Fitting a minibinder to a C_GCAxxG_C_C family protein

The binder covers a largely nonpolar surface formed by two helical stretches of the target and their neighboring loops. The target is a C_GCAxxG_C_C family protein from an Oscillospiraceae bacterium, possibly a single domain of it. Every structure and binding effect described here is computed, and none is measured.

Target sequence: MLRHKLSVSEISAMFADGLSCSQVVLGQWADELGYDQEEAHRMASAFGGGMFRGDTCGAVTGALVAIGLKYGYSDDSPEKKDILMNKVAQFQKEFIEKMGSTVCRELVGYDFAQDGGLARAAASGRLMTFCPMAVATALELLDELM

Starting binder, 69 residues: GLSPATLFMLQARIIMMLMYLAMLMEENGIDDDEVERRIEEIKKNEDPEETIALLKELIAEVYEMAAQQ

Predicted complex (target, then binder):
């Protein structure tokens, strides 16, 4: 049963409301992970637009925060580190199999570090035709791994 | 002033809002002359914050129109 699933249409509405990929993914998991929605959105906001440079996709970074909140460590524990690293590796492997990359500019085809690149990506339609699928995929993978 | 990077982010958001609005109208068979007029008026607005606020209002109204069908 997919506990946190969102349709592409629902995700598109959230983008229109101003949420980034990372905010949508982490926000869907916030209650189960013990976080308030506003806190989750603030925490995830820095990862939007591939950290504003088209680097790691916000769907991936939002998912990694969720994985860290569930399986992470705050002490020097080799056992906890091993569990976390395996979950992260599994998520990224499956995400790459389904989407082709974890890097936003490779997925979208525009370099957000260049002036106007994000606006050009939006104008191409790519941010509304591709990125909701990336978010939906991340949420499905989290339902399977968590 | 807003930085150029921030202006590009606002431009991208406005574009995505317009695309979402068009998708919402198409999916629900909404073809309304007043809505189209407001879209064109909003596009002439040079203040991105005001443009976003106007688009939020229009999207909410179109959503209500879709719910009434």
């Amino acid at each position: 049963m997919l506990r946190h699933k969102l349709s592409v249409s629902e995700i598109s509405a959230m983008f229109a409301d101003g949420l980034s990929c990372s905010q949508v993914v982490l926000g869907q998991w916030a209650d189960e992970l013990g976080y308030d929605q506003e806190e989750a959105h603030r925490m995830a906001s820095a990862f939007g637009g591939g950290m504003f440079r088209g680097d790691t996709c916000g769907a991936v970074t939002g998912a990694l925060v969720a994985i860290g909140l569930k399986y992470g460590y705050s002490d020097d524990s080799p056992e906890k580190k091993d569990i976390l690293m395996n979950k992260v590796a599994q998520f990224q492997k499956e995400f790459i199999e389904k989407m082709g990359s974890t890097v936003c500019r490779e997925l979208v085809g525009y370099d957000f570090a260049q002036d106007g690149g994000l606006a050009r990506a939006a104008a191409s339609g790519r941010l509304m035709t591709f990125c909701p699928m990336a978010v939906a995929t991340a949420l499905e993978l989290l339902d399977e791994l968590m | 002033g807003l930085s150029p990077a921030t202006l590009f982010m606002l431009q991208a958001r406005i574009i995505m809002m317009l695309m979402y609005l068009a998708m919402l109208m198409e999916e629900n068979g909404i073809d309304d002359d007043e809505v189209e007029r407001r879209i064109e008026e909003i596009k002439k607005n040079e203040d991105p914050e005001e443009t976003i606020a106007l688009l939020k209002e229009l999207i909410a109204e179109v959503y209500e129109m879709a719910a009434q069908q």

The binder begins by laying its first helix across this surface. Its Phe8, Met9 and Ala12 sit around target Gly116 and Leu118; its Ile15, Met16 and Met19 cover the target from Ala122 to Met128; and its Arg13, Met17 and Tyr20 face the target from Ser12 to Gly18. Each step is compared with the working design, the best so far. Substitutions are always in the binder.

Step 1 changes Gln11 to Tyr and Met16 to Val, likely making a poorer binder. Met16 rests against target Leu127 and Met128, whereas the shorter valine meets Phe15 instead. Tyr11 only grazes the target, as Gln11 does, so lost reach at position 16 is a plausible cause.

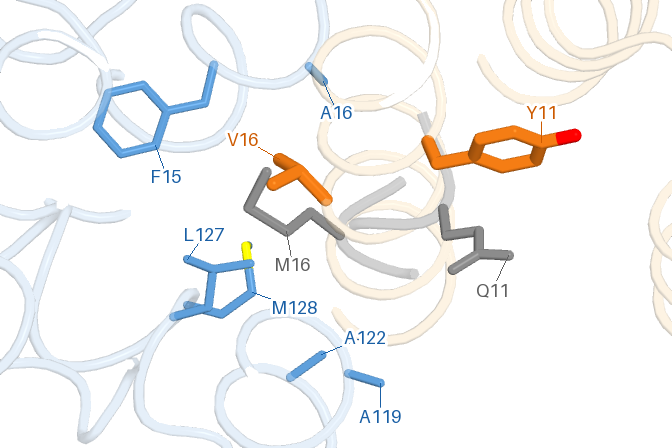
Met16 to Val and Gln11 to Tyr near target Phe15, Ala119, Leu127 and Met128, with old side chains gray, new ones orange and target residues blue. Dashes in these pictures mark polar contacts in a single prediction; some don't hold up in repeat predictions, and the text doesn't count them.

In step 2, swapping Arg13 to Ile and Ile15 to Lys is predicted to leave a much weaker binder. No reliable bound arrangement emerges. Isoleucine cannot replace the hydrogen bond from Arg13 to the backbone of target Asp17, and lysine brings a charge to the nonpolar spot over target Ala122 and Ala123. Either could be responsible.

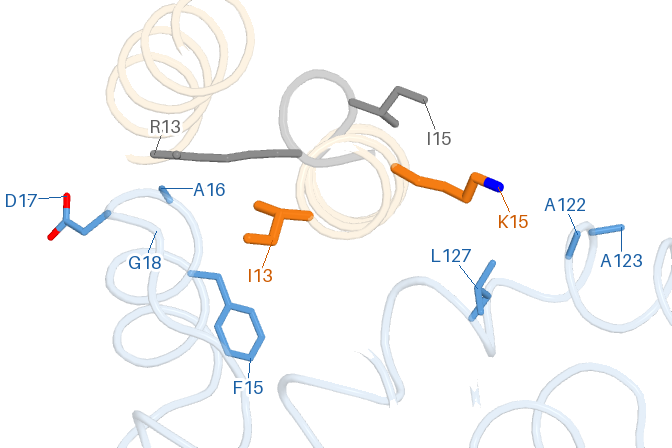
Arg13 to Ile and Ile15 to Lys, with target Asp17, Gly18, Ala122 and Ala123.

Carrying Ala12 to Thr and Arg13 to Trp in step 3, the binder is probably weaker. Thr12 still meets target Leu118, and Trp13 hydrogen bonds to the backbone of target Ala16. But the binder shifts, and its Phe8 leaves target Asp115 and Gly116. The added bulk may prevent the helix from seating as before.

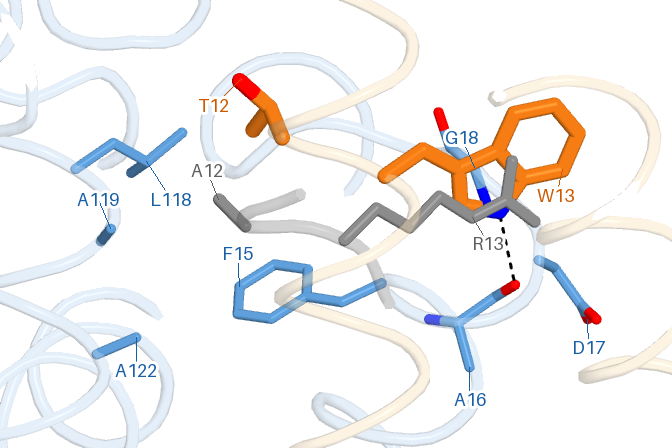
Arg13 to Trp and Ala12 to Thr, with target Ala16, Asp17, Gly18 and Leu118.

For step 4, Gln11 to Leu with Arg13 to Met, predicted affinity is far lower. The complex cannot be modelled with confidence. Gln11 has little contact to lose, so suspicion falls on position 13, where methionine has no donor group for the target backbone.

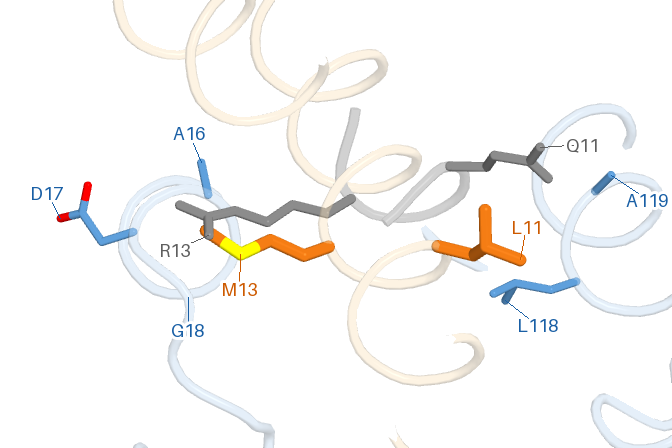
Arg13 to Met and Gln11 to Leu, with target Asp17, Gly18 and Ala119.

In step 5, the computed outcome of Phe8 to Leu and Met9 to Tyr is an improvement. Leu8 gives up the contacts with target Asp115 and Gly116 and just brushes Leu118. Tyr9 lies against target Phe52 and Leu118, as methionine does, perhaps more snugly with its flat ring, and binder Met16 picks up target Phe15. Both substitutions enter the working design.

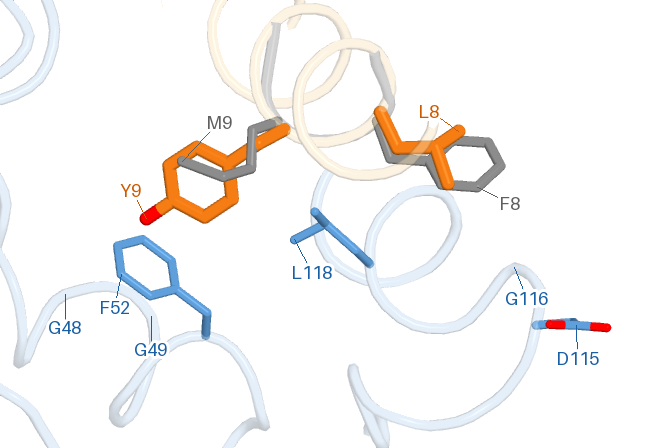
Met9 to Tyr and Phe8 to Leu, with target Phe52, Asp115, Gly116 and Leu118.

Step 6 puts Ile15 to Gln and Met16 to Trp into the binder, likely making it much poorer. Trp16 touches more of the target, adding Ser12 and Ala16, but Gln15 hardly reaches target Ala122, and binder Arg13 loses its hydrogen bonds to the target backbone. The large ring may gain its contacts at its neighbors' expense.

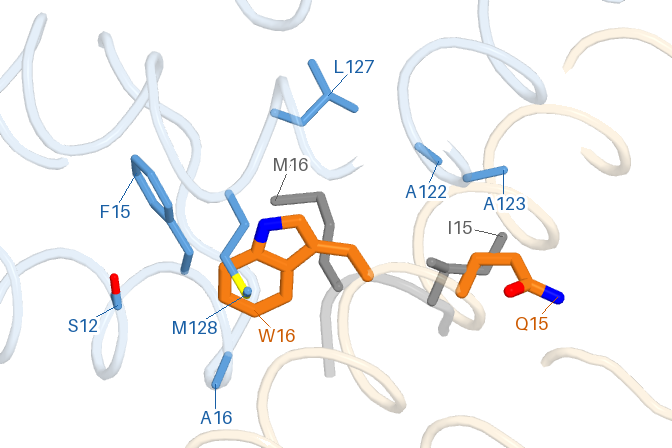
Met16 to Trp and Ile15 to Gln, with target Ser12, Phe15, Ala16, Ala122 and Met128.

Swapping Arg13 to Ile and Met16 to Leu in step 7 is expected to weaken binding greatly. No dependable placement is found. The pair removes a backbone hydrogen bond donor and reshapes the side chain that spans target Phe15, Leu127 and Met128, and the two effects cannot be separated.

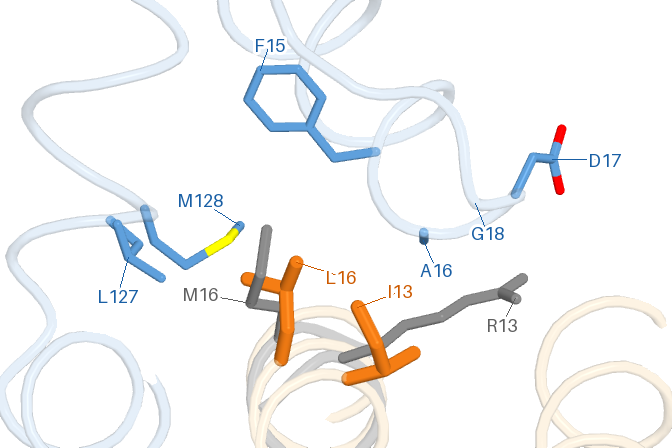
Met16 to Leu and Arg13 to Ile, with target Phe15, Asp17, Leu127 and Met128.

With Leu8 to Ala and Ala12 to Asp in step 8, the binder is probably far weaker. Again the model offers no trustworthy complex. Ala12 sits directly on target Leu118, where a carboxylate would presumably lose its water without finding a partner. Leu8 has only a glancing contact to give up.

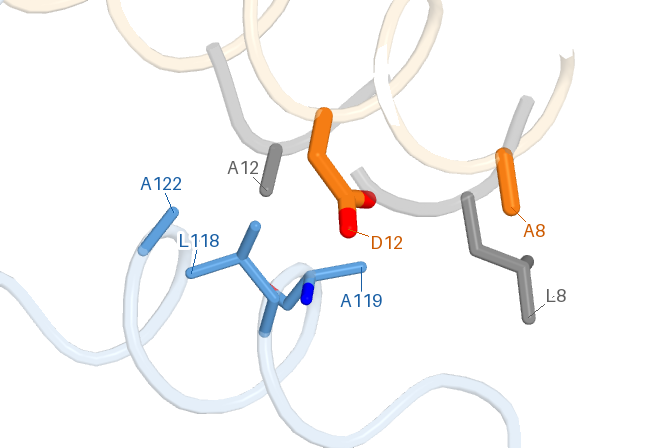
Ala12 to Asp and Leu8 to Ala, with target Leu118, Ala119 and Ala122.

For step 9, Leu8 to Gly with Tyr9 to Leu, modelled affinity is lower. Leu9 keeps target Leu118 but loses Phe52, and binder Met16 slips off target Phe15. Gly8 makes the same faint contact as leucine, though glycine tends to loosen a helix and may share the cost.

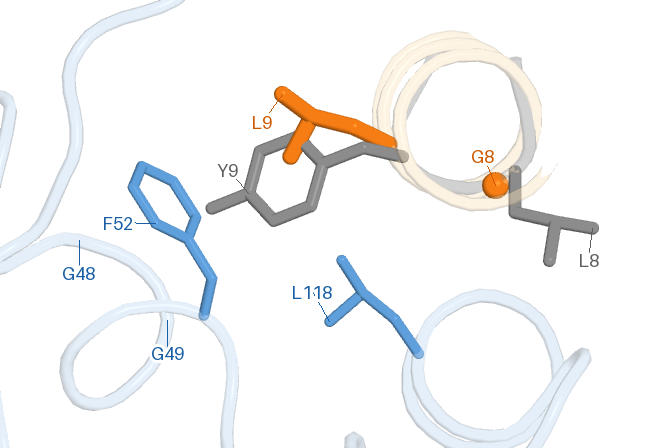
Tyr9 to Leu and Leu8 to Gly, with target Phe52 and Leu118.

In step 10, the predicted result of Met17 to Lys and Tyr20 to Asp is a large loss. The binder has no convincing position on the target. Met17 covers target Ala16, and Tyr20 covers Ser12, Ala13, Ala16 and Met128. Charged side chains seem poor replacements on this uncharged patch.

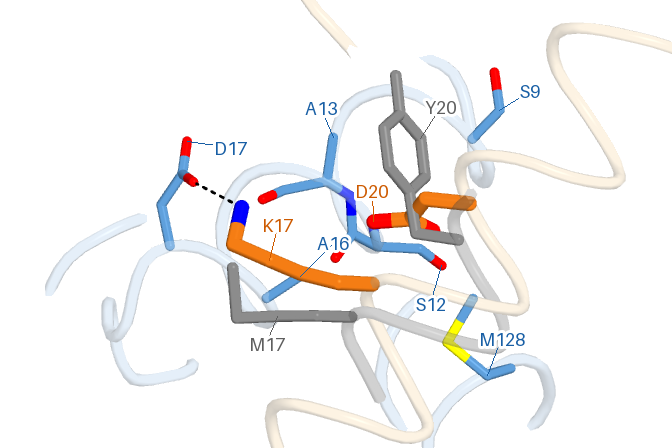
Tyr20 to Asp and Met17 to Lys, with target Ser12, Ala13, Ala16 and Met128.

Step 11 introduces Leu8 to Asp and Tyr63 to Arg, likely giving a better binder. Where leucine scarcely touches, Asp8 hydrogen bonds to the backbone of target Gly117, Leu118 and Ala119. These residues begin a helix, whose free amide groups are natural partners for a carboxylate. On the binder's third helix, Arg63 trades tyrosine's faint contact with target Ala13 for a salt bridge to Asp17. Either or both may help, and both are carried forward.

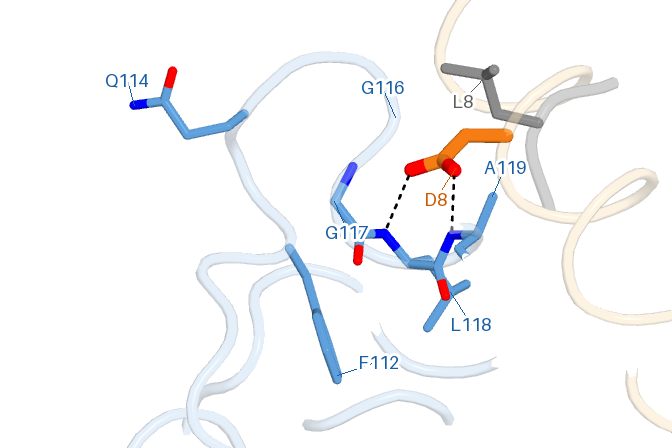
Leu8 to Asp, with target Gly116, Gly117, Leu118 and Ala119.

In step 12, swapping Ile15 to Asp and Arg63 to Tyr is predicted to leave a far weaker binder. Ile15 covers target Ala119, Ala122 and Ala123, while aspartate keeps only Ala122. The salt bridge disappears, and binder Asp8 loses its bonds to target Gly117 and Leu118. Here the carboxylate faces methyl groups, which probably suit it badly.

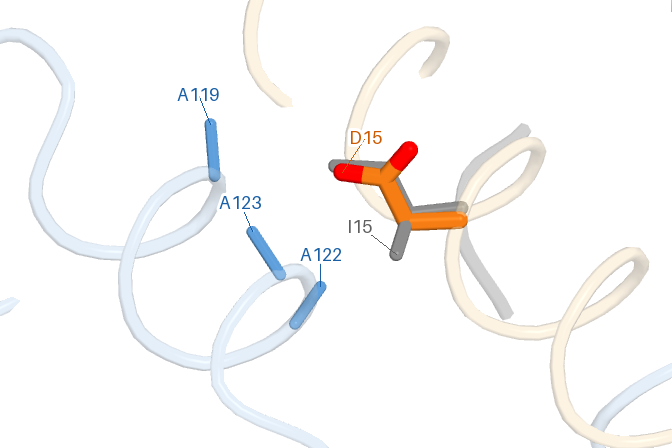
Ile15 to Asp, with target Ala119, Ala122 and Ala123.

Carrying Asp8 to Ser and Arg13 to Tyr in step 13, the binder probably binds about as well as before. Ser8 makes no lasting contact, while Tyr13 hydrogen bonds to the backbone of target Gly18 as well as Ala16. A gain may offset a loss, or both effects may be small. Evidently neither Asp8 nor Arg13 is indispensable in the model. The working design stays as it is.

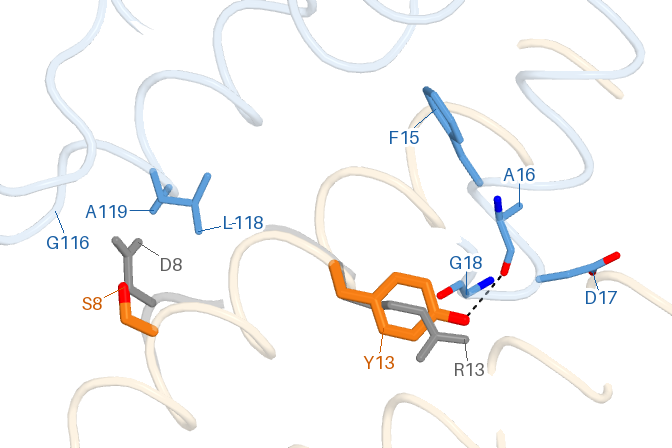
Arg13 to Tyr and Asp8 to Ser, with target Ala16, Gly18, Gly116 and Leu118.

For step 14, Met16 to Leu with Arg63 to Met, computed affinity is much lower. Leu16 keeps target Leu127 and Met128 but exchanges Phe15 for Ala122, and Met63 cannot form the salt bridge. Unbranched, flexible methionine may fit position 16 in a way leucine cannot.

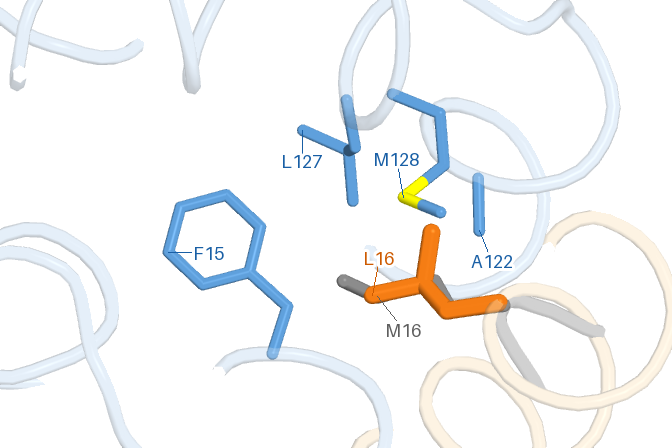
Met16 to Leu, with target Phe15, Ala122, Leu127 and Met128.

In step 15, the expected effect of Tyr9 to Leu and Arg63 to Glu is a loss. Leu9 still meets target Leu118, but binder Met16 again parts from target Phe15, and Glu63 finds no partner near the like-charged Asp17. The salt bridge goes here too, yet the drop is smaller than in steps 12 and 14, suggesting that positions 15 and 16 contribute to those larger losses.

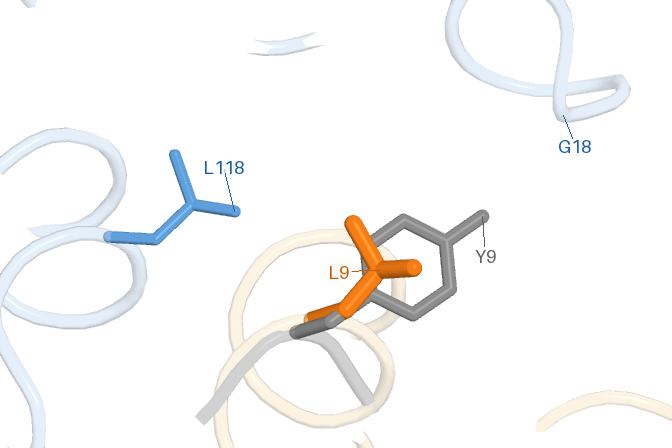
Tyr9 to Leu, with target Gly18 and Leu118.

Step 16 makes Asp8 to Tyr and Met23 to Trp, likely leaving the binder on par with the working design. Tyr8 hydrogen bonds to the backbone of target Phe112, Gly117 and Leu118, and Trp23 reaches target Ser9. Binder Ile15 meanwhile loses target Ala119 and Ala123, so the changes may cancel. Neither substitution is kept.

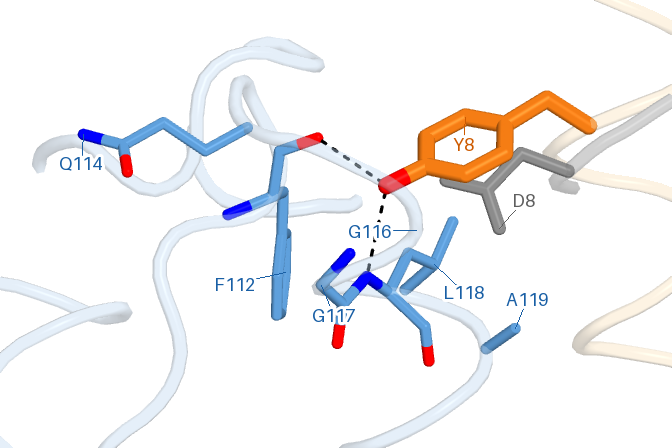
Asp8 to Tyr, with target Phe112, Gly116, Gly117 and Leu118.

Swapping Met19 to Gln and Met23 to Arg in step 17 is predicted to strengthen binding. Gln19 exchanges methionine's packing on target Ala123, Gly125 and Met128 for a hydrogen bond to the backbone of Ala122. Arg23 hydrogen bonds to target Ser12, which Met23 merely skims. Long polar side chains appear to suit this edge of the interface, and both join the working design.

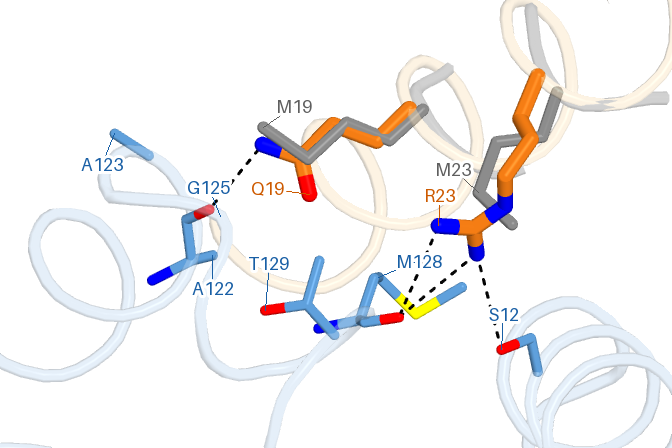
Met19 to Gln and Met23 to Arg, with target Ser12, Ala122, Ala123, Gly125 and Met128.

With Thr51 to Ala and Glu64 to Gln in step 18, the binder is probably no different in affinity. Both positions lie on its third helix and make no steady contact with the target before or after. Neither substitution is adopted.

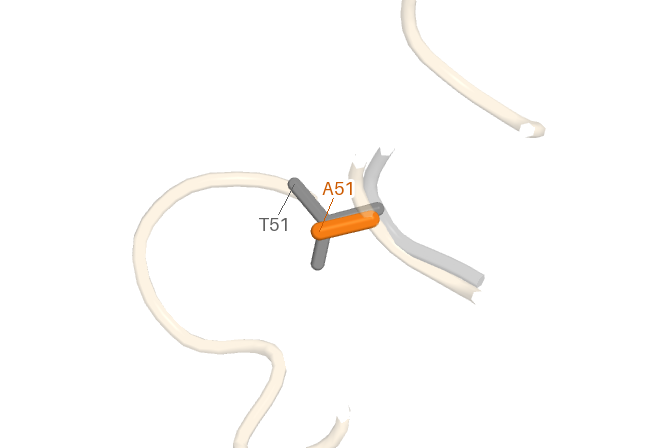
Thr51 to Ala, with no target residue near enough to be drawn.

The best design overall comes from step 17 and differs from the start by Asp8, Tyr9, Gln19, Arg23 and Arg63. It is predicted to bind far better than the starting binder, through a confidently modelled interface.

Final sequence: GLSPATLDYLQARIIMMLQYLARLMEENGIDDDEVERRIEEIKKNEDPEETIALLKELIAEVREMAAQQ

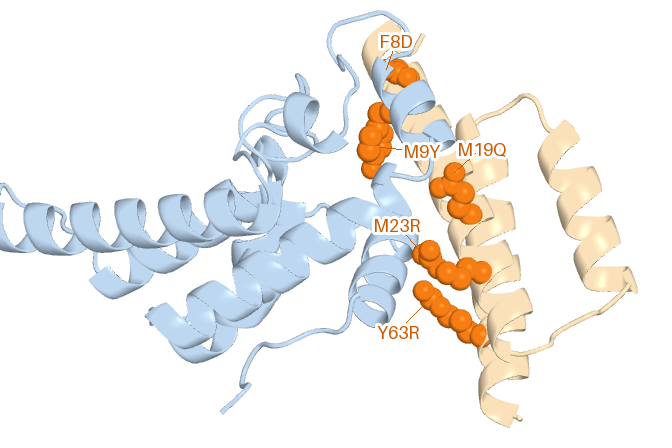
The whole final complex, with the target pale blue, the binder pale orange and side chains that differ from the start as orange spheres.

Because substitutions come in pairs, preferences at single positions remain inferences. The predictions favor a nonpolar center on the binder's first helix: small Ala12 against target Leu118, Ile15 over target Ala119, Ala122 and Ala123, and flexible Met16 across target Phe15, Leu127 and Met128. Flanking it, they favor tyrosine at position 9 beside target Leu118 and at position 20 over target Ala13 and Ala16.

Around that center, the predictions favor polar side chains with specific partners: Asp8 at the start of the target helix, Arg13 or possibly tyrosine at the backbone from target Ala16 to Gly18, Gln19 at the backbone of target Ala122, Arg23 at target Ser12, and Arg63 opposite target Asp17. Position 8 is comparatively tolerant. They argue against charges at binder positions 12 and 15, the charged pair at 17 and 20, isoleucine or methionine at 13, leucine at 9, valine, leucine or tryptophan at 16, and giving up the positive charge at 63.